# Mutations in a minibinder and their modelled effects at an AraC-type domain

The starting design is a helical minibinder of 85 residues, set against the strands and loops of an AraC-type arabinose-binding/dimerisation domain-containing protein from the Patescibacteria group. Every structure here is modelled, and every binding outcome is a prediction drawn from those models rather than a measurement.

Target sequence: MKIDKTKHFDQDGFSGDFYVSNEDKKGFNALRVSVHGKHPRKKMIDTTRVYFVIDGEGTFTLNETKHNAKKNDLFVVEPGNEYEYEGTMNLFEFNVSPNNSFKAELL

Starting design: MSDKEIKKELVKLVDKKFGEKSAKKIKELIGKAKSLQDLAKLLKKEAEKKGLPNKSFAEEFLKTKKKPSVKDLNEFLYQNFFPGI

Here is the predicted structure of the unmutated complex.
């Protein structure tokens, strides 16, 4: 199935489009995020979160390890792990939550 | 904890975790809310205005969390304002 319609969001230097949202109850979501700033630190509880860098640059801190982020880089955050990021970049974000809970903890 | 104490702790979390514009708006809603349930309703409405829908989570929260803790409200803020980002 081709997704032709998206839901736009805009929050504090983060904007983009949900192709598949949590409300679709598919066990995953899929979104594009335009980033201008710092994403707060989170701990993934029951969701695996995947970020792909479409373009731009920034940093991802996974647990205690800081990584530079550039075009074509991919970051995976599995349940039990913490992350934060910052930059000026476009990301594709994909979350897997088979029970549709999408749980994470804002730290 | 009293509702007043919970609101004070929530303000600290909001200042730490949100950008200046959203933190200001959320703190206005904290001050305006007549109860923690009312606060959750106001926050749900604000997130919807921003295009950040998590209607199912918000409705279940309002139904099941009649006296929410600071931890409950922190999760509510996450689910409504950072739903997969």
């Amino acid at each position: 199935m081709k997704i032709d319609k998206t839901k736009h969001f805009d929050q504090d230097g983060f904007s983009g489009d949900f192709y598949v949202s949590n409300e679709d109850k598919k066990g995953f979501n899929a979104l594009r995020v335009s980033v201008h700033g710092k994403h707060p630190r989170k701990k993934m509880i029951d969701t695996t979160r995947v970020y792909f860098v479409i373009d731009g640059e920034g940093t991802f801190t996974l647990n205690e390890t800081k990584h530079n982020a550039k075009k074509n880089d991919l970051f995976v955050v599995e349940p039990g792990n913490e992350y934060e990021y910052e930059g000026t970049m476009n990301l594709f974000e994909f979350n897997v939550s088979p029970n549709n809970s999408f749980k994470a903890e804002l730290l | 904890m009293s509702d007043k104490e919970i609101k004070k702790e929530l303000v600290k979390l909001v200042d730490k975790k949100f950008g200046e514009k959203s933190a200001k708006k959320i703190k206005e809603l904290i001050g305006k809310a007549k109860s923690l349930q009312d606060l959750a309703k106001l926050l749900k409405k604000e997130a919807e205005k921003k295009g950040l829908p998590n209607k199912s989570f918000a409705e279940e929260f309002l139904k099941t969390k009649k006296k929410p803790s600071v931890k409950d409200l922190n999760e509510f803020l996450y689910q409504n304002f950072f739903p997969g980002i």

Binder K17 lies against target L106 and L107, while binder G19, S22, K50 and L52 line the target segment from F9 to D12. The backbone of binder K55 hydrogen-bonds to target E23. Near the binder's C-terminus, Y78 rests on target K42 and A104, F82 on target P40 and K42, and I85 on target F9. Each round mutates the best design so far, called the parent sequence.

## Round 1: P53L and Y78E

When P53L and Y78E are applied, modelled binding to the target should strengthen. In binder helix 5, E78 keeps the tyrosine's packing against target K42 and A104, reaches L106 and adds a salt bridge to K42. Binder loop residue 53, which as proline only grazes target E23, now makes a backbone hydrogen bond to target K7. Charge pairing and a less constrained backbone could both help, although binder G19 and I85 give up backbone hydrogen bonds. Both mutations are carried forward.

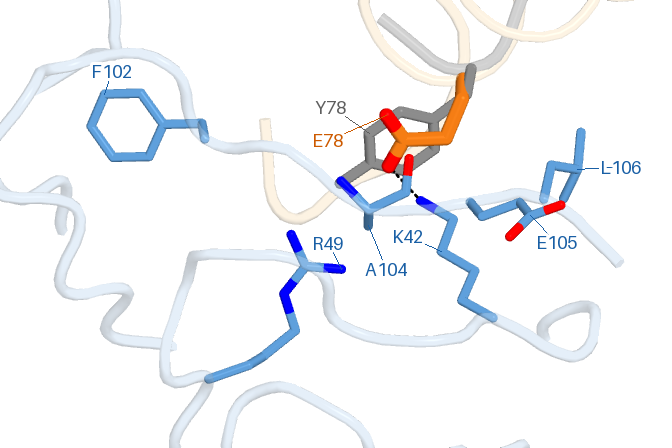
Y78E beside target K42, A104 and L106, with the old side chain gray, the new one orange and target residues blue. The close-ups each come from a single predicted structure, whose polar contacts are dashed; the text goes by what most predictions agree on, which may be fewer bonds.

## Round 2: G19Y and E78W

Applied to this binder, G19Y and E78W are predicted to be highly detrimental to binding. The variant has no reliable placement, so explanations rest on the parent sequence. Tryptophan cannot keep the salt bridge to target K42, and tyrosine may crowd the binder loop beside target D12. Neither mutation is kept.

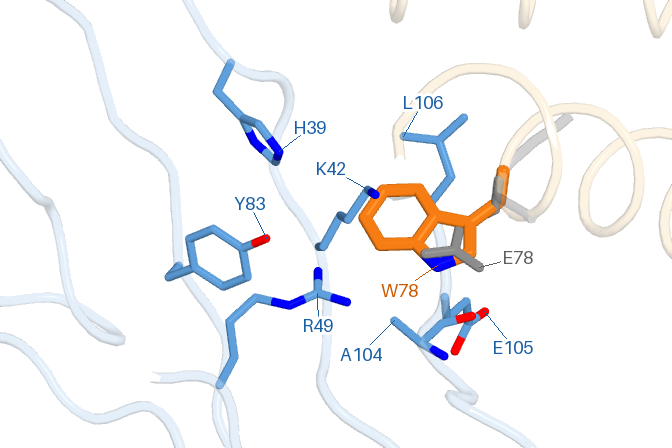
E78W, laid onto the parent sequence's pose, near target K42, A104 and L106.

## Round 3: K17A

Following K17A, the target is expected to be bound better than by the parent sequence. The lysine in binder helix 1 touches target P40 and L107 and hydrogen-bonds to the L107 backbone. Alanine instead sits against target L106, as binder L13 now does too. A compact nonpolar side chain may let the helix settle onto this leucine, offsetting contacts lost at binder K50 and L53. K17A is retained.

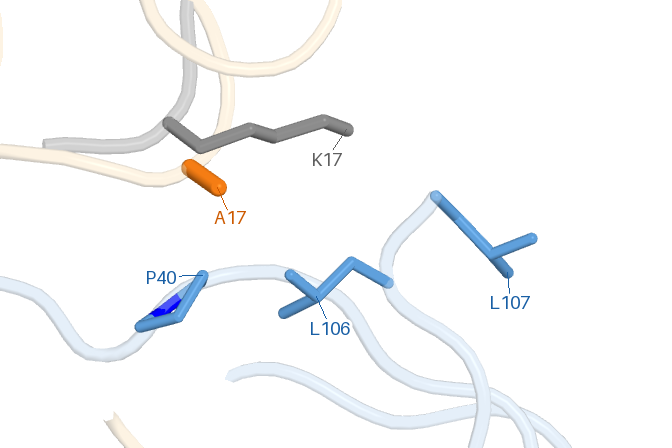
K17A with target P40, L106 and L107.

## Round 4: G19S and Q79M

With G19S and Q79M applied, predicted binding strengthens. Binder S19 hydrogen-bonds to target D12, which glycine reaches only through its backbone. Nearby, binder A17, F18 and K21 gain packing against target P40, Q11 and D12, respectively. In helix 5, methionine gives up the glutamine's hydrogen bond to the target S101 backbone and only brushes that loop. A hydroxyl suits the D12 carboxylate, but the two mutations are not tested separately. Both join the parent sequence.

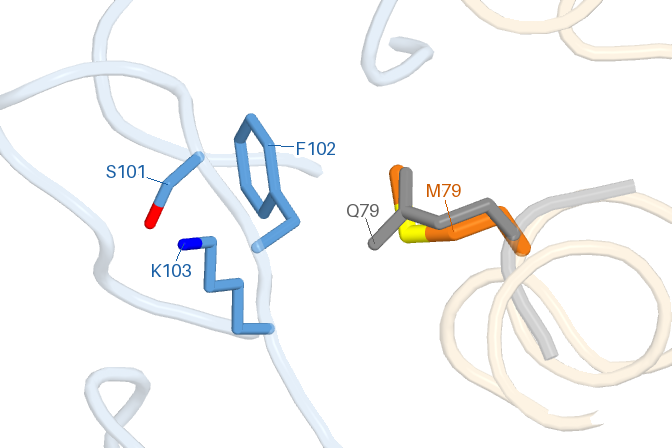
Q79M beside target S101, F102 and K103.

## Round 5: G84N

G84N is predicted to be detrimental to binding the target. G84, in the binder's tail, lies loosely among target N29, L31, R49, E93 and N95. Asparagine adds a backbone hydrogen bond to target R49, while binder F18 leaves target Q11. The tail may depend on glycine's small size or backbone freedom more than it benefits from the new bond. Glycine stays.

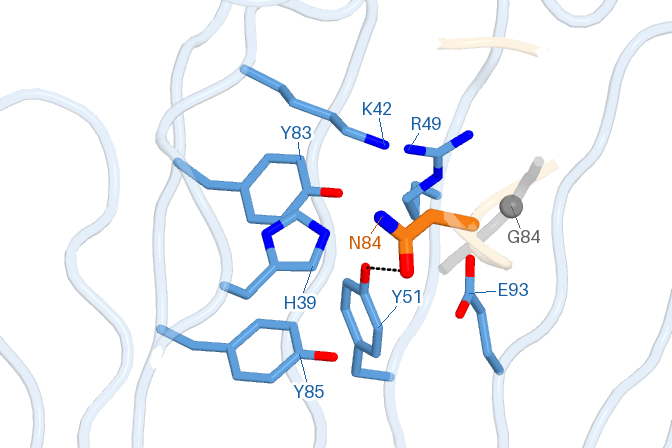
G84N among target H39, K42, R49, Y51 and E93.

## Round 6: A17R, F18L and E46K

Following A17R, F18L and E46K, the target is expected to be bound far worse than by the parent sequence. Binder R17 hydrogen-bonds to the backbone of target L106 and L107 but loses alanine's contact with P40. Leucine at binder loop position 18 fails to keep the ring's packing on target Q11, and position 46 in helix 3 has no lasting contact before or after. Target D12 gains salt bridges to binder K25 and K50 but loses binder S19. The new polar contacts apparently do not compensate for the disturbed fit, and the set is dropped.

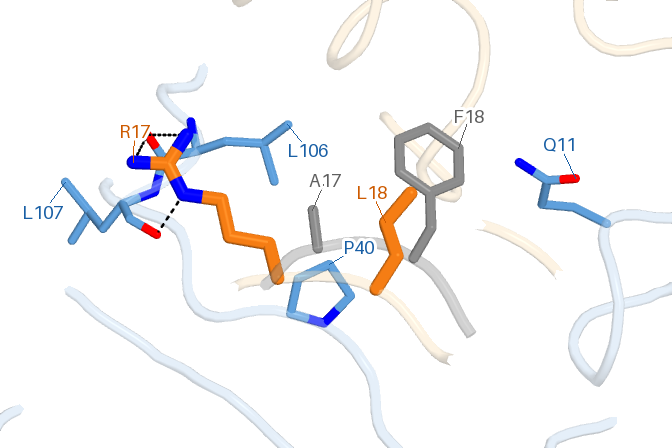
A17R and F18L with target Q11, P40, L106 and L107.

## Round 7: K50E, L53D and F82Q

When K50E, L53D and F82Q are applied, modelled binding should weaken sharply. No dependable complex emerges. In the parent sequence, binder K50 in helix 3 again pairs with the backbone of target D10, and binder L53 lies near target K7. New acids here might be repelled by target D10, D12 or E23. Glutamine at binder position 82 also removes a ring from target P40, K42 and L106. All three are discarded.

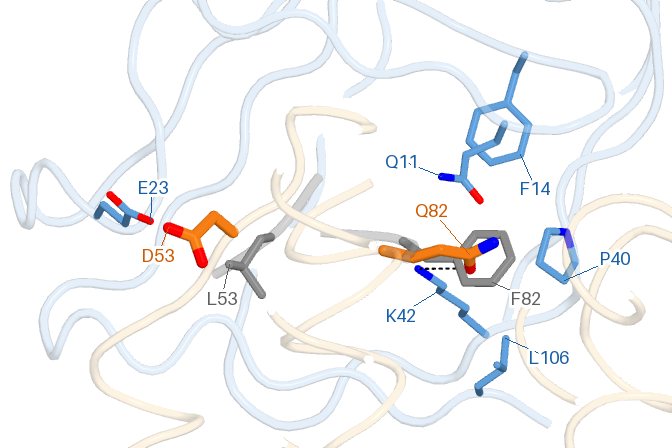
F82Q and L53D with target Q11, E23, P40, K42 and L106.

## Round 8: L52P

Applied to this binder, L52P is predicted to impair binding. The loop leucine covers target F9 and Q11, whereas proline only skims target H8. Losing this nonpolar cover and restricting the backbone probably costs more than is gained elsewhere, including a salt bridge from binder E75 to target K103. Leucine is retained.

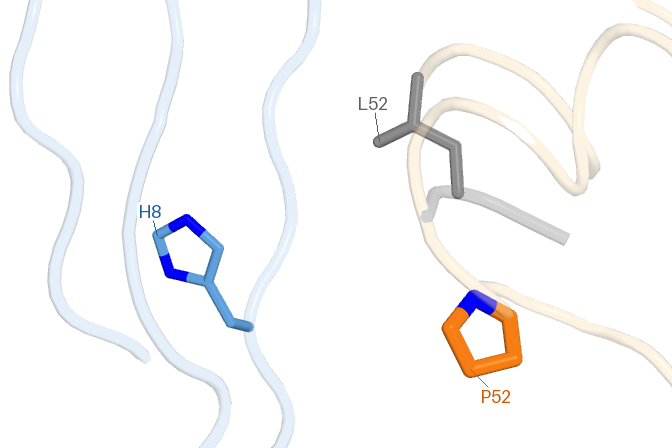
L52P near target H8, with the old binder laid onto the new pose.

## Round 9: N74S and G84E

Following N74S and G84E, predicted binding is far worse than for the parent sequence. The binder's position becomes uncertain. Serine in helix 5 may be too short to keep the asparagine's hydrogen bond to the target L106 backbone, while glutamate brings bulk and negative charge to a tail position near target E93. This round cannot separate the effects, and the pair is rejected.

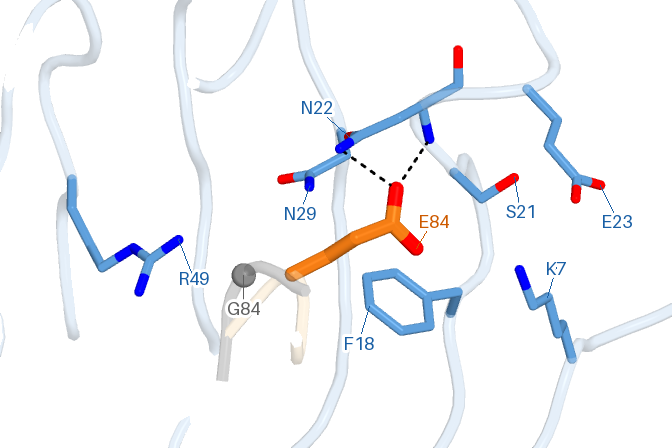
G84E with target K7, F18, N22, N29 and R49.

## Round 10: E78L, F81Q and I85T

With E78L, F81Q and I85T applied, computed binding weakens greatly. The model finds no convincing arrangement. Leucine cannot pair with the charge of target K42, and threonine offers target F9 less nonpolar surface than the terminal isoleucine. Binder F81 bonds to target Q11 through its backbone, so losing its ring may act indirectly through helix 5. The parent sequence stands.

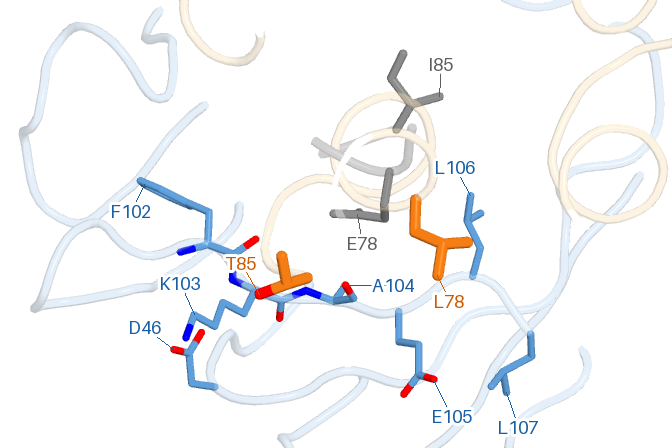
I85T and E78L, laid onto the parent sequence's pose, with target D46, F102, A104 and L106.

## Round 11: F82E

F82E is predicted to be highly detrimental to binding. This mutation alone leaves the binder without a reliable docking position. The loop phenylalanine lies against target P40, K42 and L106, and its backbone hydrogen-bonds to K42. Despite the nearby lysine, the site seems to favor nonpolar packing, and a carboxylate would be costly to strip of water there. Phenylalanine stays.

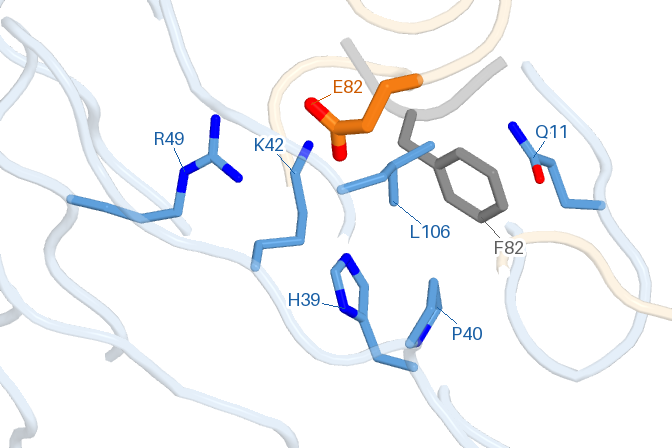
F82E among target Q11, P40, K42 and L106.

## Round 12: S19K, K50F and F82T

Following S19K, K50F and F82T, the target is expected to be bound worse than by the parent sequence. Binder K19 replaces serine's hydrogen bond to target D12 with one to that residue's backbone, and binder F50 preserves the contacts with target D10 and Q11. Binder T82 still touches target P40, K42 and L106 and hydrogen-bonds to K42. Threonine's smaller surface may contribute, as may the loss of the packing gained in round 4 at binder A17, F18 and K21. None of the mutations is kept.

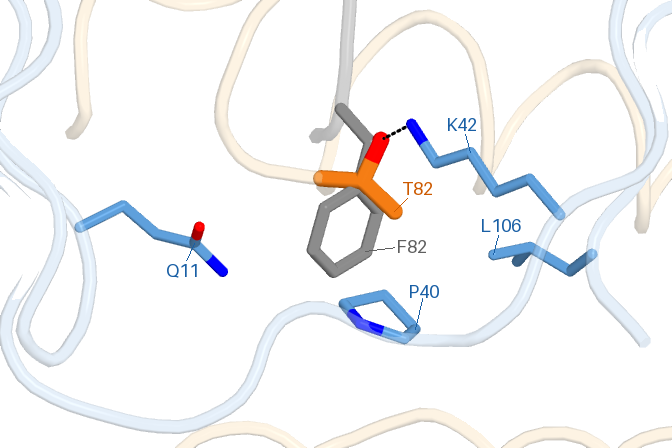
F82T with target Q11, P40, K42 and L106.

## Round 13: E78R and I85V

When E78R and I85V are applied, modelled binding should fall steeply. The complex is too uncertain for contacts to be assigned. Arginine places a positive charge beside target K42, plausibly turning attraction into repulsion, and valine shortens the side chain resting on target F9. Both are discarded.

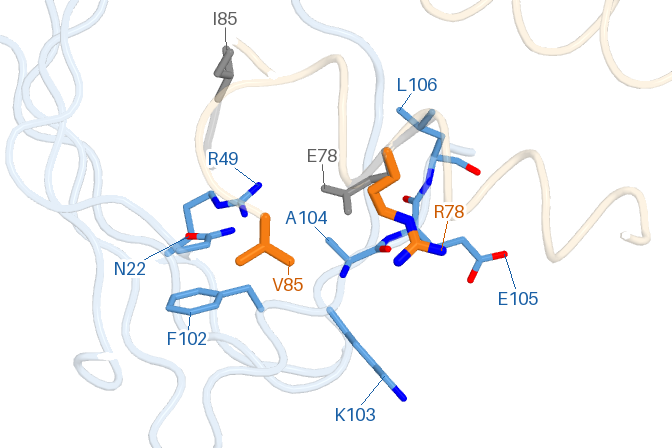
I85V and E78R, laid onto the parent sequence's pose, with target N22, R49, A104 and L106.

## Round 14: K50Y and N74D

Applied to this binder, K50Y and N74D are predicted to be detrimental to binding. Tyrosine keeps the lysine's backbone pairing with target D10 and its packing on Q11. Aspartate lacks the amide donor that reaches the target L106 backbone and makes no lasting contact. Binder L52 gains target F18, but packing lost at binder L13, A17 and F18 may outweigh this. The parent sequence is unchanged.

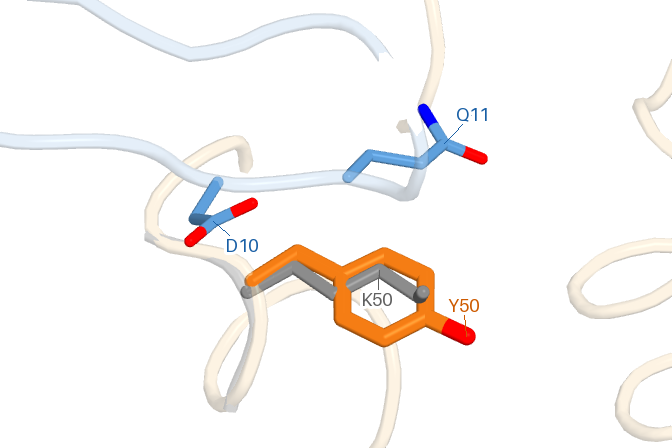
K50Y beside target D10 and Q11.

## Round 15: S19N and N74M

Following S19N and N74M, predicted binding is worse than for the parent sequence. Binder N19 loses serine's hydrogen bond and only grazes target D12, F14 and K38. Binder M74 exchanges a hydrogen bond to target L106 for packing against it. Binder L13, A17 and F18 again lose their previous contacts, suggesting a poorer fit around the end of helix 1. Neither mutation is retained.

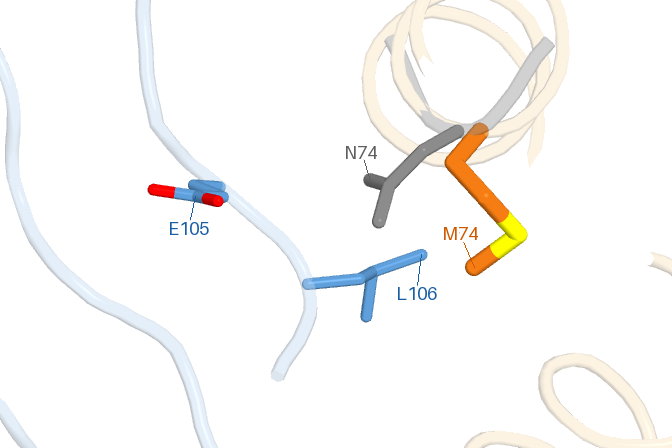
N74M beside target E105 and L106.

## Round 16: N74S, L77I and M79Q

With N74S, L77I and M79Q applied, modelled binding should strengthen. All three lie in binder helix 5. The restored Q79 hydrogen-bonds to the backbone of target S101 and F102, which methionine's side chain cannot do. Binder S74 loses the bond to target L106, and binder position 77 only brushes that leucine before and after. Anchoring the target loop is a plausible benefit, though no mutation is isolated. The tolerance of S74 here points toward G84E as the likelier liability in round 9. All three are carried forward.

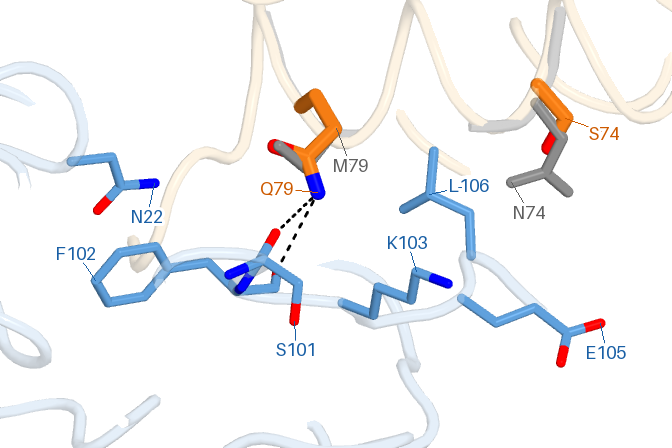
M79Q and N74S with target S101, F102, K103 and L106.

## Round 17: N54S, K55S and G84D

N54S, K55S and G84D together are predicted to be highly detrimental to binding. The serines, in a binder loop and helix 4, lose light contact with target N22 and E23 and a backbone hydrogen bond to E23. Binder D84 gains a salt bridge to target R49 and hydrogen bonds to N22 and N29, yet binder F18, L52 and Q79 all lose contacts. Accommodating a side chain at position 84 may disturb the wider interface, though the serines could share responsibility. The set is dropped.

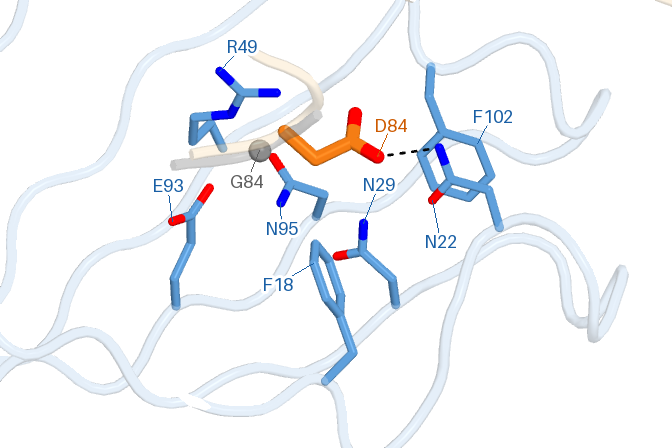
G84D among target N22, N29, R49, E93 and N95.

## Round 18: K21R and N54G

Following K21R and N54G, the target is expected to be bound worse than by the parent sequence. Arginine in binder helix 2 lies against target D12 as lysine does, and binder position 54 remains marginal near target E23. These direct contacts do not explain the result. A looser loop might account for binder L52 leaving target F18 and binder S56 losing its hydrogen bond to target K25. Neither mutation is kept.

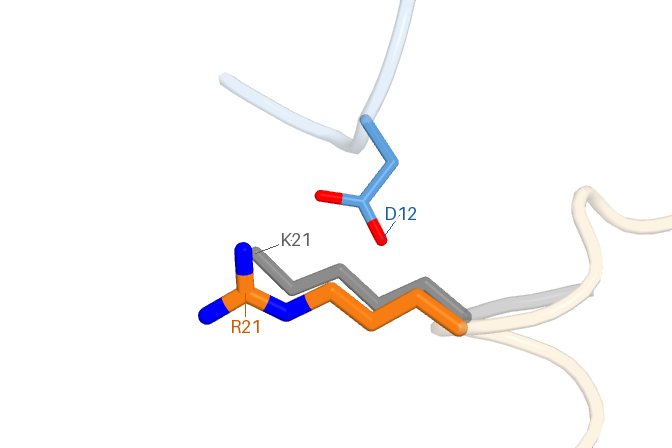
K21R beside target D12.

## The combined mutations: K17A, G19S, P53L, N74S, L77I and Y78E

The best design overall comes from round 16. It has a confidently modelled interface and is predicted to bind far better than the starting design.

Final sequence: MSDKEIKKELVKLVDKAFSEKSAKKIKELIGKAKSLQDLAKLLKKEAEKKGLLNKSFAEEFLKTKKKPSVKDLSEFIEQNFFPGI

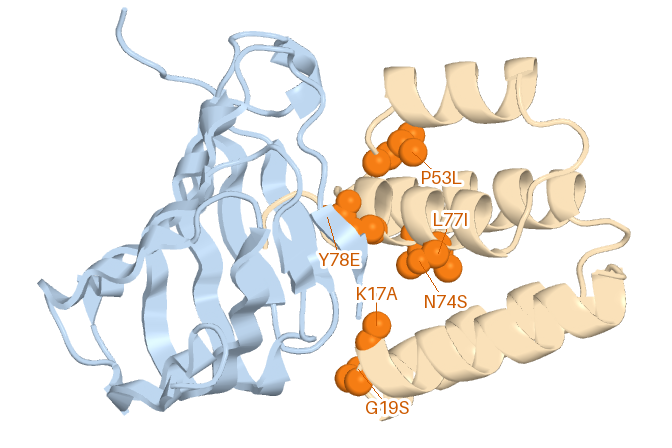
The whole final complex, with the target pale blue, the binder pale orange and side chains that differ from the start as orange spheres.

The predictions favor an acid at binder position 78 to pair with target K42, and phenylalanine at binder position 82 to cover target P40 and L106. Alanine is preferred to lysine at binder position 17, beside the same patch, and leucine to proline at position 52, over target F9, Q11 and F18. The best model also uses a small hydroxyl at binder S19 for target D12, an amide at binder Q79 for the target S101 and F102 backbone, and nonpolar binder F18 and I85 against target Q11 and F9. Single mutations support the choices at 17, 52 and 82, whereas the others are inferred from combinations.

The predictions also favor keeping glycine at binder position 84, where every variant with a side chain fares worse, even when it adds polar contacts. They argue against an acid at 82, proline at 52 and long basic residues at 17 and, less directly, against nonpolar or positive replacements for the glutamate at 78.